# Side-chain replacements in a nanobody against a TlpA family protein disulfide reductase

Target, a TlpA family protein disulfide reductase: MLHNLKARYWPFFAIAMLLALPAACNGETAQDFEVELFDGGRFSLSEQYTDNVVVVNFWYPSCPPCREEMPEFQRAWEELEEEPVRFLGLFVPRGFDTENTAREFVAELGLTFDFGTDHREAIATAYGIEFYPTTWFIDRGGKVAATFVSAMDAQRITEIVQGLQ

Starting nanobody, numbered sequentially: QLQLVESGGGLVQPGGSLRLSCEASGFTSGIDVMGWYRQAPGKQRELVAFIFTDGRALYADSVKGRFTISRDNAKNTVYLQMNSLRPEDTAIYYCAALIYRRGKDDMYWGKGTPVTVSS

In silico complex, binder last:
Amino acid sequence: MLHNLKARYWPFFAIAMLLALPAACNGETAQDFEVELFDGGRFSLSEQYTDNVVVVNFWYPSCPPCREEMPEFQRAWEELEEEPVRFLGLFVPRGFDTENTAREFVAELGLTFDFGTDHREAIATAYGIEFYPTTWFIDRGGKVAATFVSAMDAQRITEIVQGLQ
Amino acid sequence: QLQLVESGGGLVQPGGSLRLSCEASGFTSGIDVMGWYRQAPGKQRELVAFIFTDGRALYADSVKGRFTISRDNAKNTVYLQMNSLRPEDTAIYYCAALIYRRGKDDMYWGKGTPVTVSS
């Protein structure tokens, strides 16, 4: 009982949290949506966040930092897939891409979390997405806990999800 | 002044070949993605192919195996080698460039070069 954990939280988590605190977190309930998954299933945001942290990534293959970050999302998914979390890679038809090029990209990289298409950019528009990639972290209960408008690495993704559990 | 200038279009018989070129000028940095779209009369503009700076390319299903895209990064130039041409390849071919900066993408278009495939 000699391990006072105050120092363990202070120097590491305080510094990391300050660097990681997103200015865009507003705590509002995320707008609901449904999409068909590339594998044929259905994804309903409100059904998923009842029991899971939900990570929604807005992307397209011809976006260079989107391409760069996908292996990092896969690493984070492999670390987290046994926890109550869902990842959704939401393909937004932009740049040069179609759903076909997005499916080829996912298959080529061996990405194993869920993917679906944001037809006509409807979800990205409702979410006010202007930058790619953008990642939304939605807690259990559907509140927007964090938003990032840049490529992310696996450690950062994992830390945010674990902090919401 | 950002410009994309296509060349190499023309009239060709079915089964023939053409090579399109597109040179980009006025760009202060590298172009992240270059590619080709086409538009047949009365149809929507559709993707043909695109290529990243590292040479990785993606193709529309309708042209796979017949068309090859390549680029010369030092010249900011993209090429489309079109083999085994068919009448349904008849279109105006547009060069496009994607510039990605600070989380935003901007797409630039050339004026197009016509390709006609007919006997």

All complexes were modelled, and all outcomes were predictions drawn from those models rather than measurements.

## CDR2 around target Arg67

The first mutant, with phenylalanine in place of Arg56 in the binder's CDR2, ranked far better than the starting design. The arginine had formed a salt bridge with target Glu108 but lay near the like charge of target Arg67. Phenylalanine rested against both, as well as target Phe105 and Leu109. Relief of repulsion and added hydrophobic contact probably outweighed the lost salt bridge, and the replacement was kept.

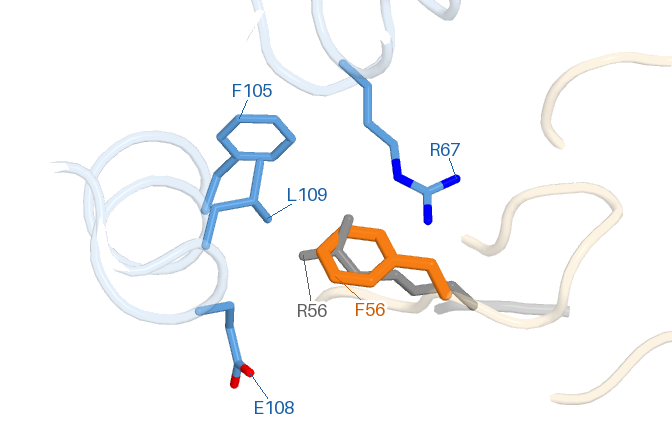
Phenylalanine (orange) in place of binder Arg56 (gray), with target Arg67, Phe105, Glu108 and Leu109 in blue. Dashes in these pictures mark polar contacts in a single prediction; the description keeps to bonds found in a majority of the models.

Tyrosine in place of Asp54, in the same loop, was strongly disfavored relative to the best design so far. Aspartate had paired with target Arg67, whereas the tyrosine could not be placed reliably. Loss of that salt bridge was a plausible cause, and Asp54 stayed.

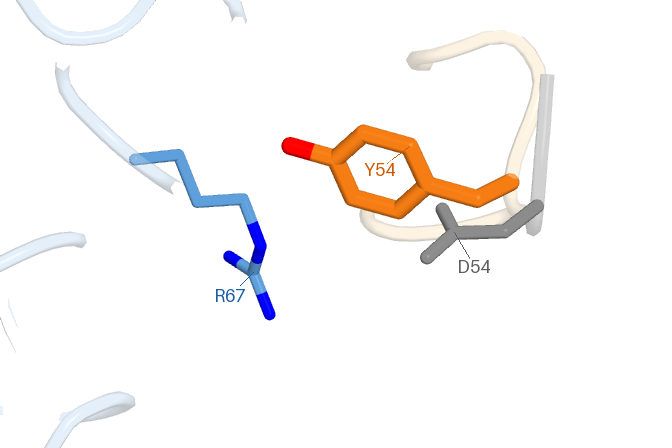
Tyrosine in place of binder Asp54, with target Arg67.

## CDR3 along target Tyr132

Glycine in place of Arg102 in CDR3 came out ahead in the prediction and was carried forward. Arginine had only grazed target Phe131. Glycine took over a backbone hydrogen bond to target Tyr132 from binder Gly103, which bonded to target Arg94 instead. Binder Lys104 lost its contact with target Phe131, and binder Asp105 its salt bridge to Arg94. Glycine's backbone freedom may have let the loop settle more comfortably.

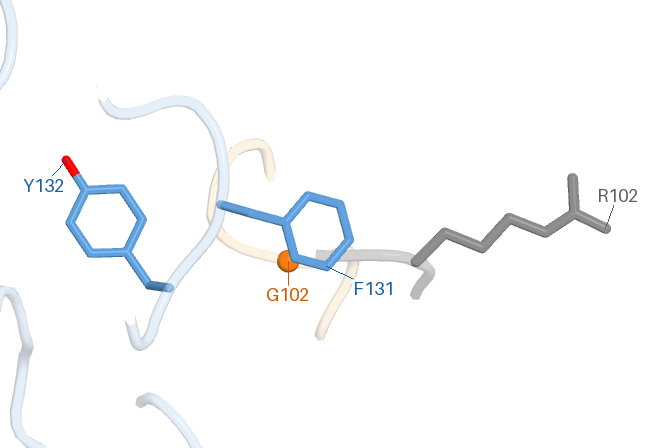
Glycine in place of binder Arg102 near target Phe131 and Tyr132, with the earlier binder superposed on the new pose.

The next mutant combined tryptophan in place of Tyr100, arginine in place of Lys104 and glutamate in place of Asp105, all in CDR3. The predicted effect was positive, and all three were retained. Tryptophan gave up tyrosine's hydrogen bond to the target Tyr132 backbone, but extended its packing from target Pro64 and Pro65 to Tyr60, Cys63 and Tyr132. The longer glutamate preserved a hydrogen bond to target Tyr60, reached target Gly95 and restored the salt bridge to target Arg94, although binder Arg104 brought a like charge nearby. Binder Gly103 regained its bond to Tyr132. No single replacement could be credited.

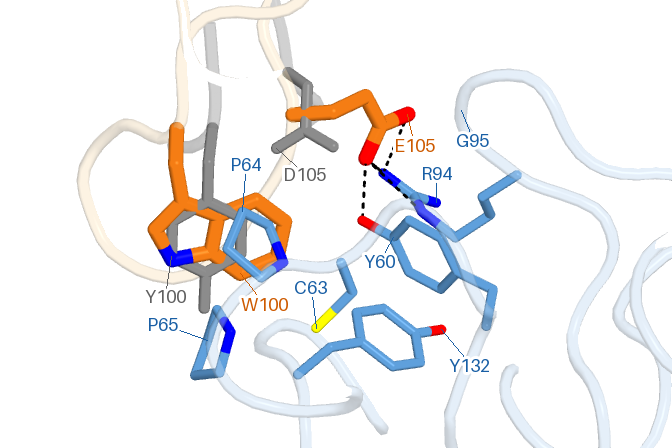
Tryptophan and glutamate in place of binder Tyr100 and Asp105, with target Tyr60, Cys63, Pro64, Pro65, Arg94, Gly95 and Tyr132.

## CDR2 and CDR3 against the target helices and loops

Methionine in place of Leu58 in CDR2 was predicted to be neutral and was not adopted. Both side chains lay against target Thr101, Glu104 and Phe105, suggesting that either hydrophobic residue could cover this helix.

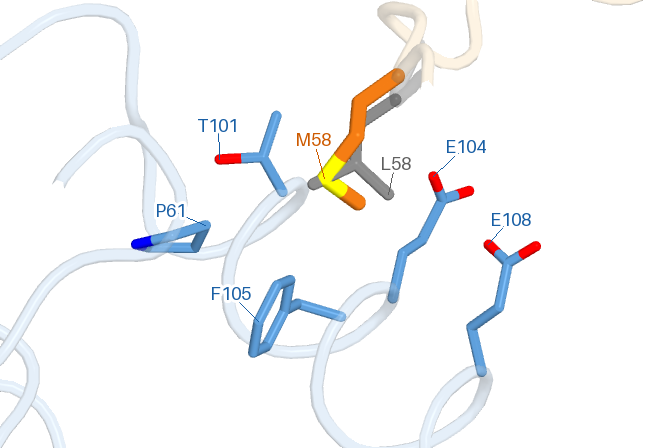
Methionine in place of binder Leu58, with target residues including Thr101, Glu104 and Phe105.

A mutant with serine in place of Asp54 and leucine in place of Phe56 in CDR2, plus tyrosine in place of Trp100 in CDR3, ranked far worse and was discarded. Serine lost the salt bridge to target Arg67, and leucine no longer reached target Arg67 or Leu109. Tyrosine recovered its hydrogen bond to the target backbone but lacked tryptophan's packing against target Tyr60 and Tyr132. Any of these losses could have contributed.

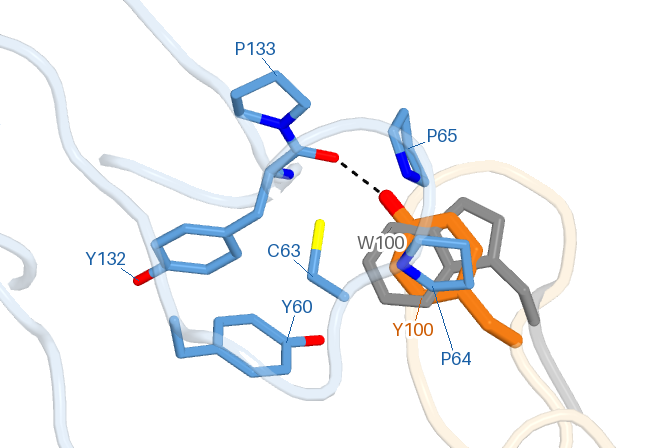
Tyrosine in place of binder Trp100, with target Tyr60, Cys63, Pro64, Pro65, Tyr132 and Pro133.

With proline in place of Gly102 in CDR3, the design came out far behind, so glycine remained. Both residues merely brushed target Phe131, but binder Trp100 exchanged its packing against target Tyr60 and Tyr132 for a hydrogen bond to Tyr60. Proline's rigid backbone may have distorted the loop, consistent with glycine's earlier advantage over arginine.

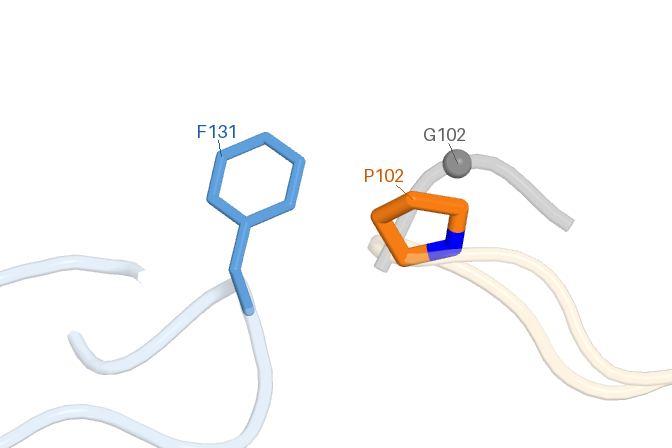
Proline in place of binder Gly102, beside target Phe131.

Asparagine in place of Leu58 in CDR2 was predicted to be strongly deleterious and was dropped. It stayed against target Thr101 and hydrogen-bonded to its backbone, but lost leucine's contacts with target Glu104 and Phe105. Given that methionine was tolerated, nonpolar coverage seemed to matter more here than a hydrogen bond.

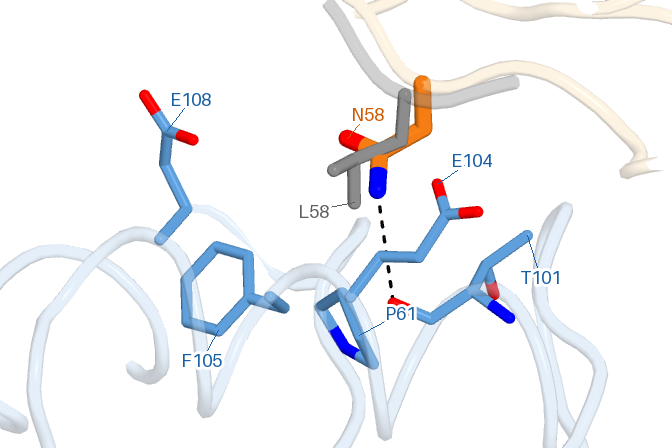
Asparagine in place of binder Leu58, with target residues including Thr101, Glu104 and Phe105.

For aspartate in place of Phe52 in CDR2, the predicted effect was strongly negative, and phenylalanine was kept. The ring had covered target Ser62, Pro64 and Arg67. Aspartate engaged only Arg67, forming a salt bridge while binder Asp54 lost its own. The mutant apparently sacrificed packing merely to exchange one ion pair for another.

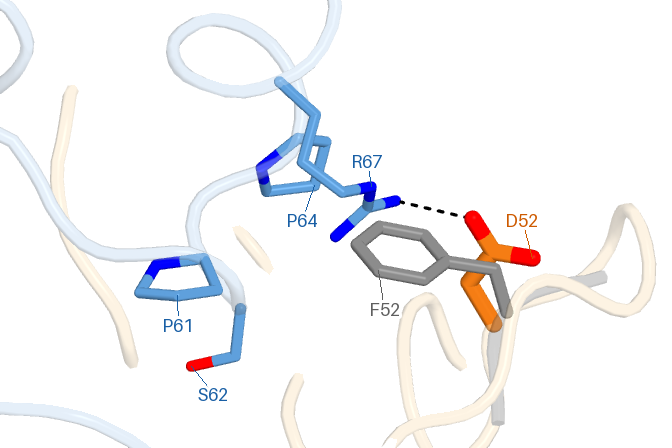
Aspartate in place of binder Phe52, with target Pro61, Ser62, Pro64 and Arg67.

Valine in place of Trp100 in CDR3 ranked far worse than the best design so far. Of the broad target patch beneath the tryptophan, valine reached only Pro64, and the backbone bond between binder Gly103 and target Tyr132 disappeared. A small hydrophobic side chain seemed insufficient, and Trp100 stayed.

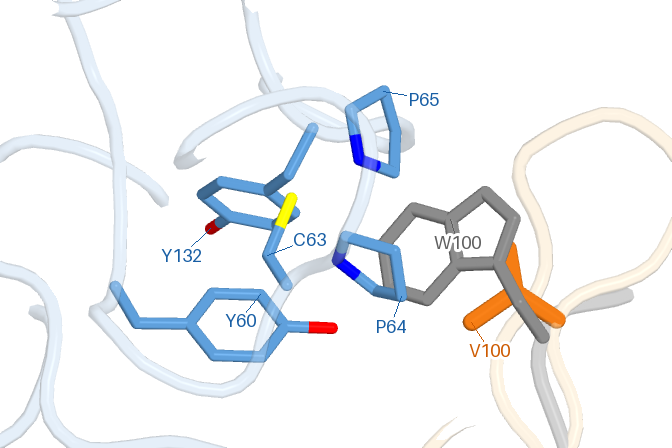
Valine in place of binder Trp100, with target Tyr60, Cys63, Pro64, Pro65 and Tyr132.

## The surroundings of target Phe96 and the CDR2 edge

Leucine in place of Ala97, asparagine in place of Leu98 and asparagine in place of Arg104 were introduced together in CDR3. The calculation strongly disfavored this mutant, and none was retained. Position 97 remained marginal to target Phe96, while Asn98 still contacted that ring and bonded to the target Ser62 backbone. Asn104 hydrogen-bonded to target Arg94 and the backbone of target Glu130, but binder Glu105 lost its salt bridge. That loss, or a polar amide beside Phe96, may have outweighed the new bonds, although the effects could not be separated.

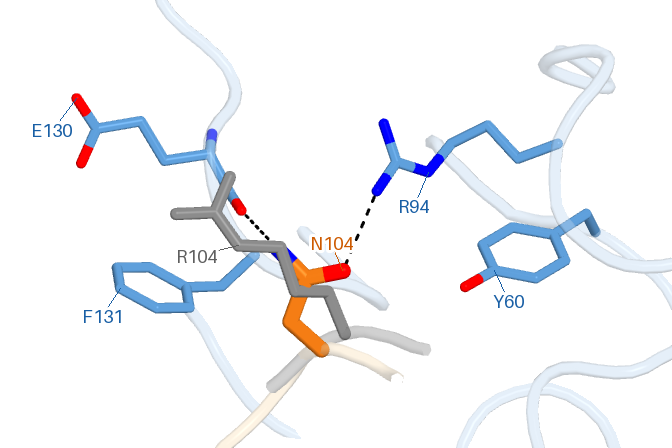
Asparagine in place of binder Arg104, with target Tyr60, Arg94, Glu130 and Phe131.

Arginine in place of Tyr59 in CDR2 ranked about the same and was not carried forward. Tyrosine had skimmed target Asn100 and Thr101, and arginine made similarly faint contact with target Asn100 and Glu104, suggesting a peripheral position.

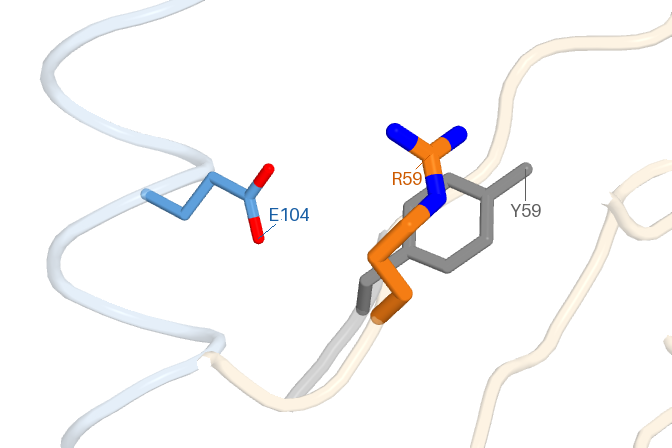
Arginine in place of binder Tyr59, near target Glu104.

Histidine in place of Leu98 in CDR3 came out far behind in the prediction and was set aside. Leucine had lain against target Ser62 and Phe96, whereas histidine only grazed Ser62. Phe96 lost its contacts with binder Val33 and Phe50 and its backbone bond to binder Tyr37, and met binder Arg45 instead. The more polar, rigid side chain probably dislodged Phe96 from its hydrophobic pocket.

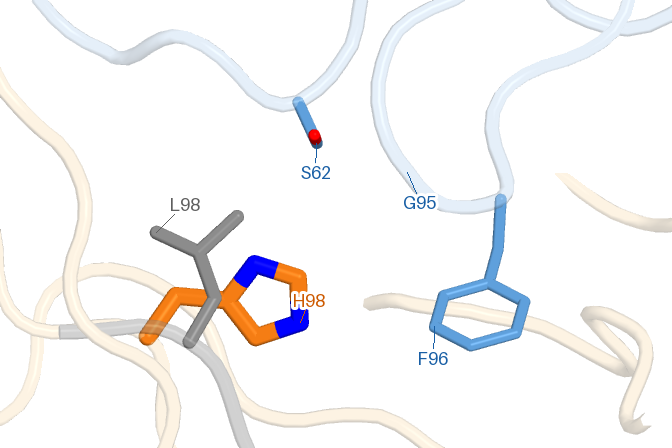
Histidine in place of binder Leu98, with target Ser62, Gly95 and Phe96.

Leucine in place of Gly35 in CDR1 was predicted to be highly deleterious, and glycine stayed. Glycine had scarcely touched target Phe96, and leucine made no stable target contact. Nevertheless, Phe96 again lost those interactions with binder Val33, Tyr37 and Phe50, this time meeting binder Trp109. The absence of a side chain at position 35 probably left room for the target's ring.

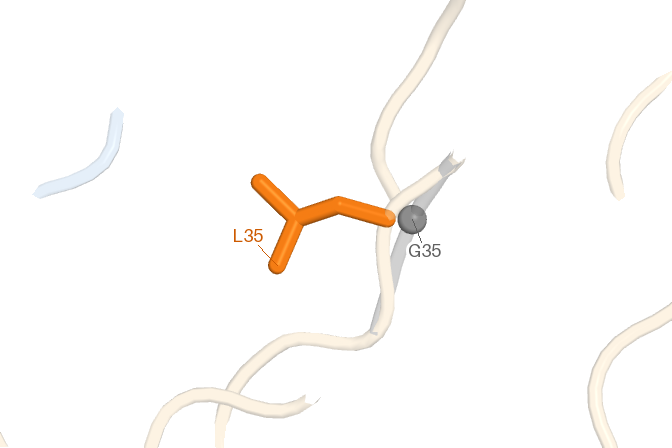
Leucine in place of binder Gly35, with the earlier binder superposed on the new pose.

Glutamine in place of Tyr59 in CDR2 left the ranking essentially unchanged and was not adopted. Glancing contacts with target Asn100 and Thr101 gave way to a slight touch on target Glu104, again suggesting that this side chain contributed little.

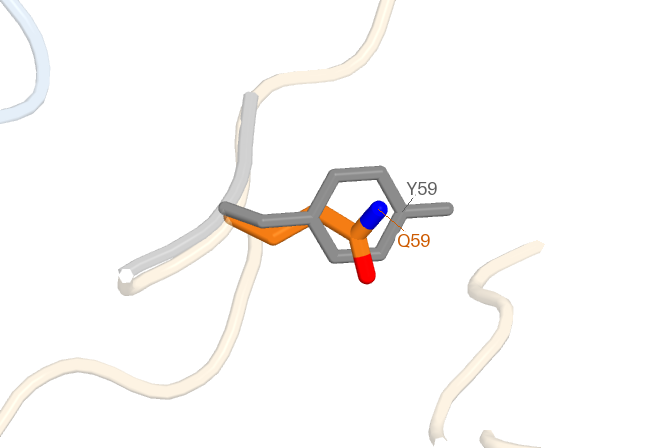
Glutamine in place of binder Tyr59.

## The interface as a whole

The best design overall carried Phe56, Trp100, Gly102, Arg104 and Glu105. It ranked far better than the starting nanobody, and its interface was predicted with confidence.

Its sequence: QLQLVESGGGLVQPGGSLRLSCEASGFTSGIDVMGWYRQAPGKQRELVAFIFTDGFALYADSVKGRFTISRDNAKNTVYLQMNSLRPEDTAIYYCAALIWRGGREDMYWGKGTPVTVSS

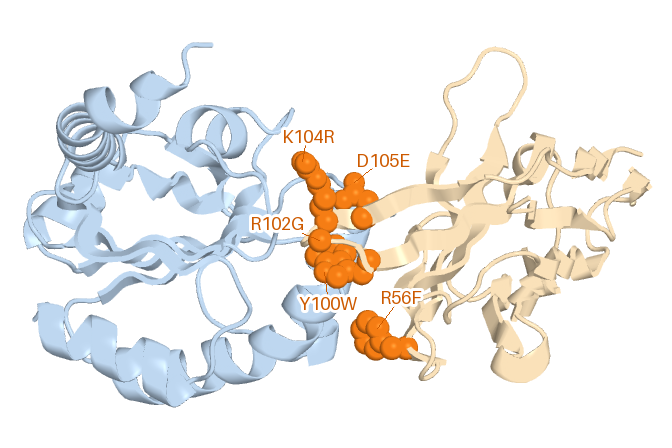
The final complex, with the target in pale blue, the binder in pale orange and the side chains that differ from the start as orange spheres.

The predictions favored a binder that enclosed target Phe96 with Val33, Tyr37, Leu47, Phe50, Ala96, Leu98 and Met107, although among these only Leu98 was varied, and that kept glycine at position 35. In CDR2, they favored aromatic rings at 52 and 56, an aspartate at 54 to pair with target Arg67, and leucine or methionine at 58. In CDR3, they favored a large aromatic at 100 over target Pro64, Pro65 and Tyr132, and a flexible glycine at 102. Glutamate at 105, facing target Arg94, was supported only in combination, and position 59 was tolerant.

The calculation disfavored positive charge at binder position 56, bulk at 35, proline at 102 and a small side chain at 100. It also disfavored polar replacements at 52, 58 and 98, even when they formed a new hydrogen bond or salt bridge.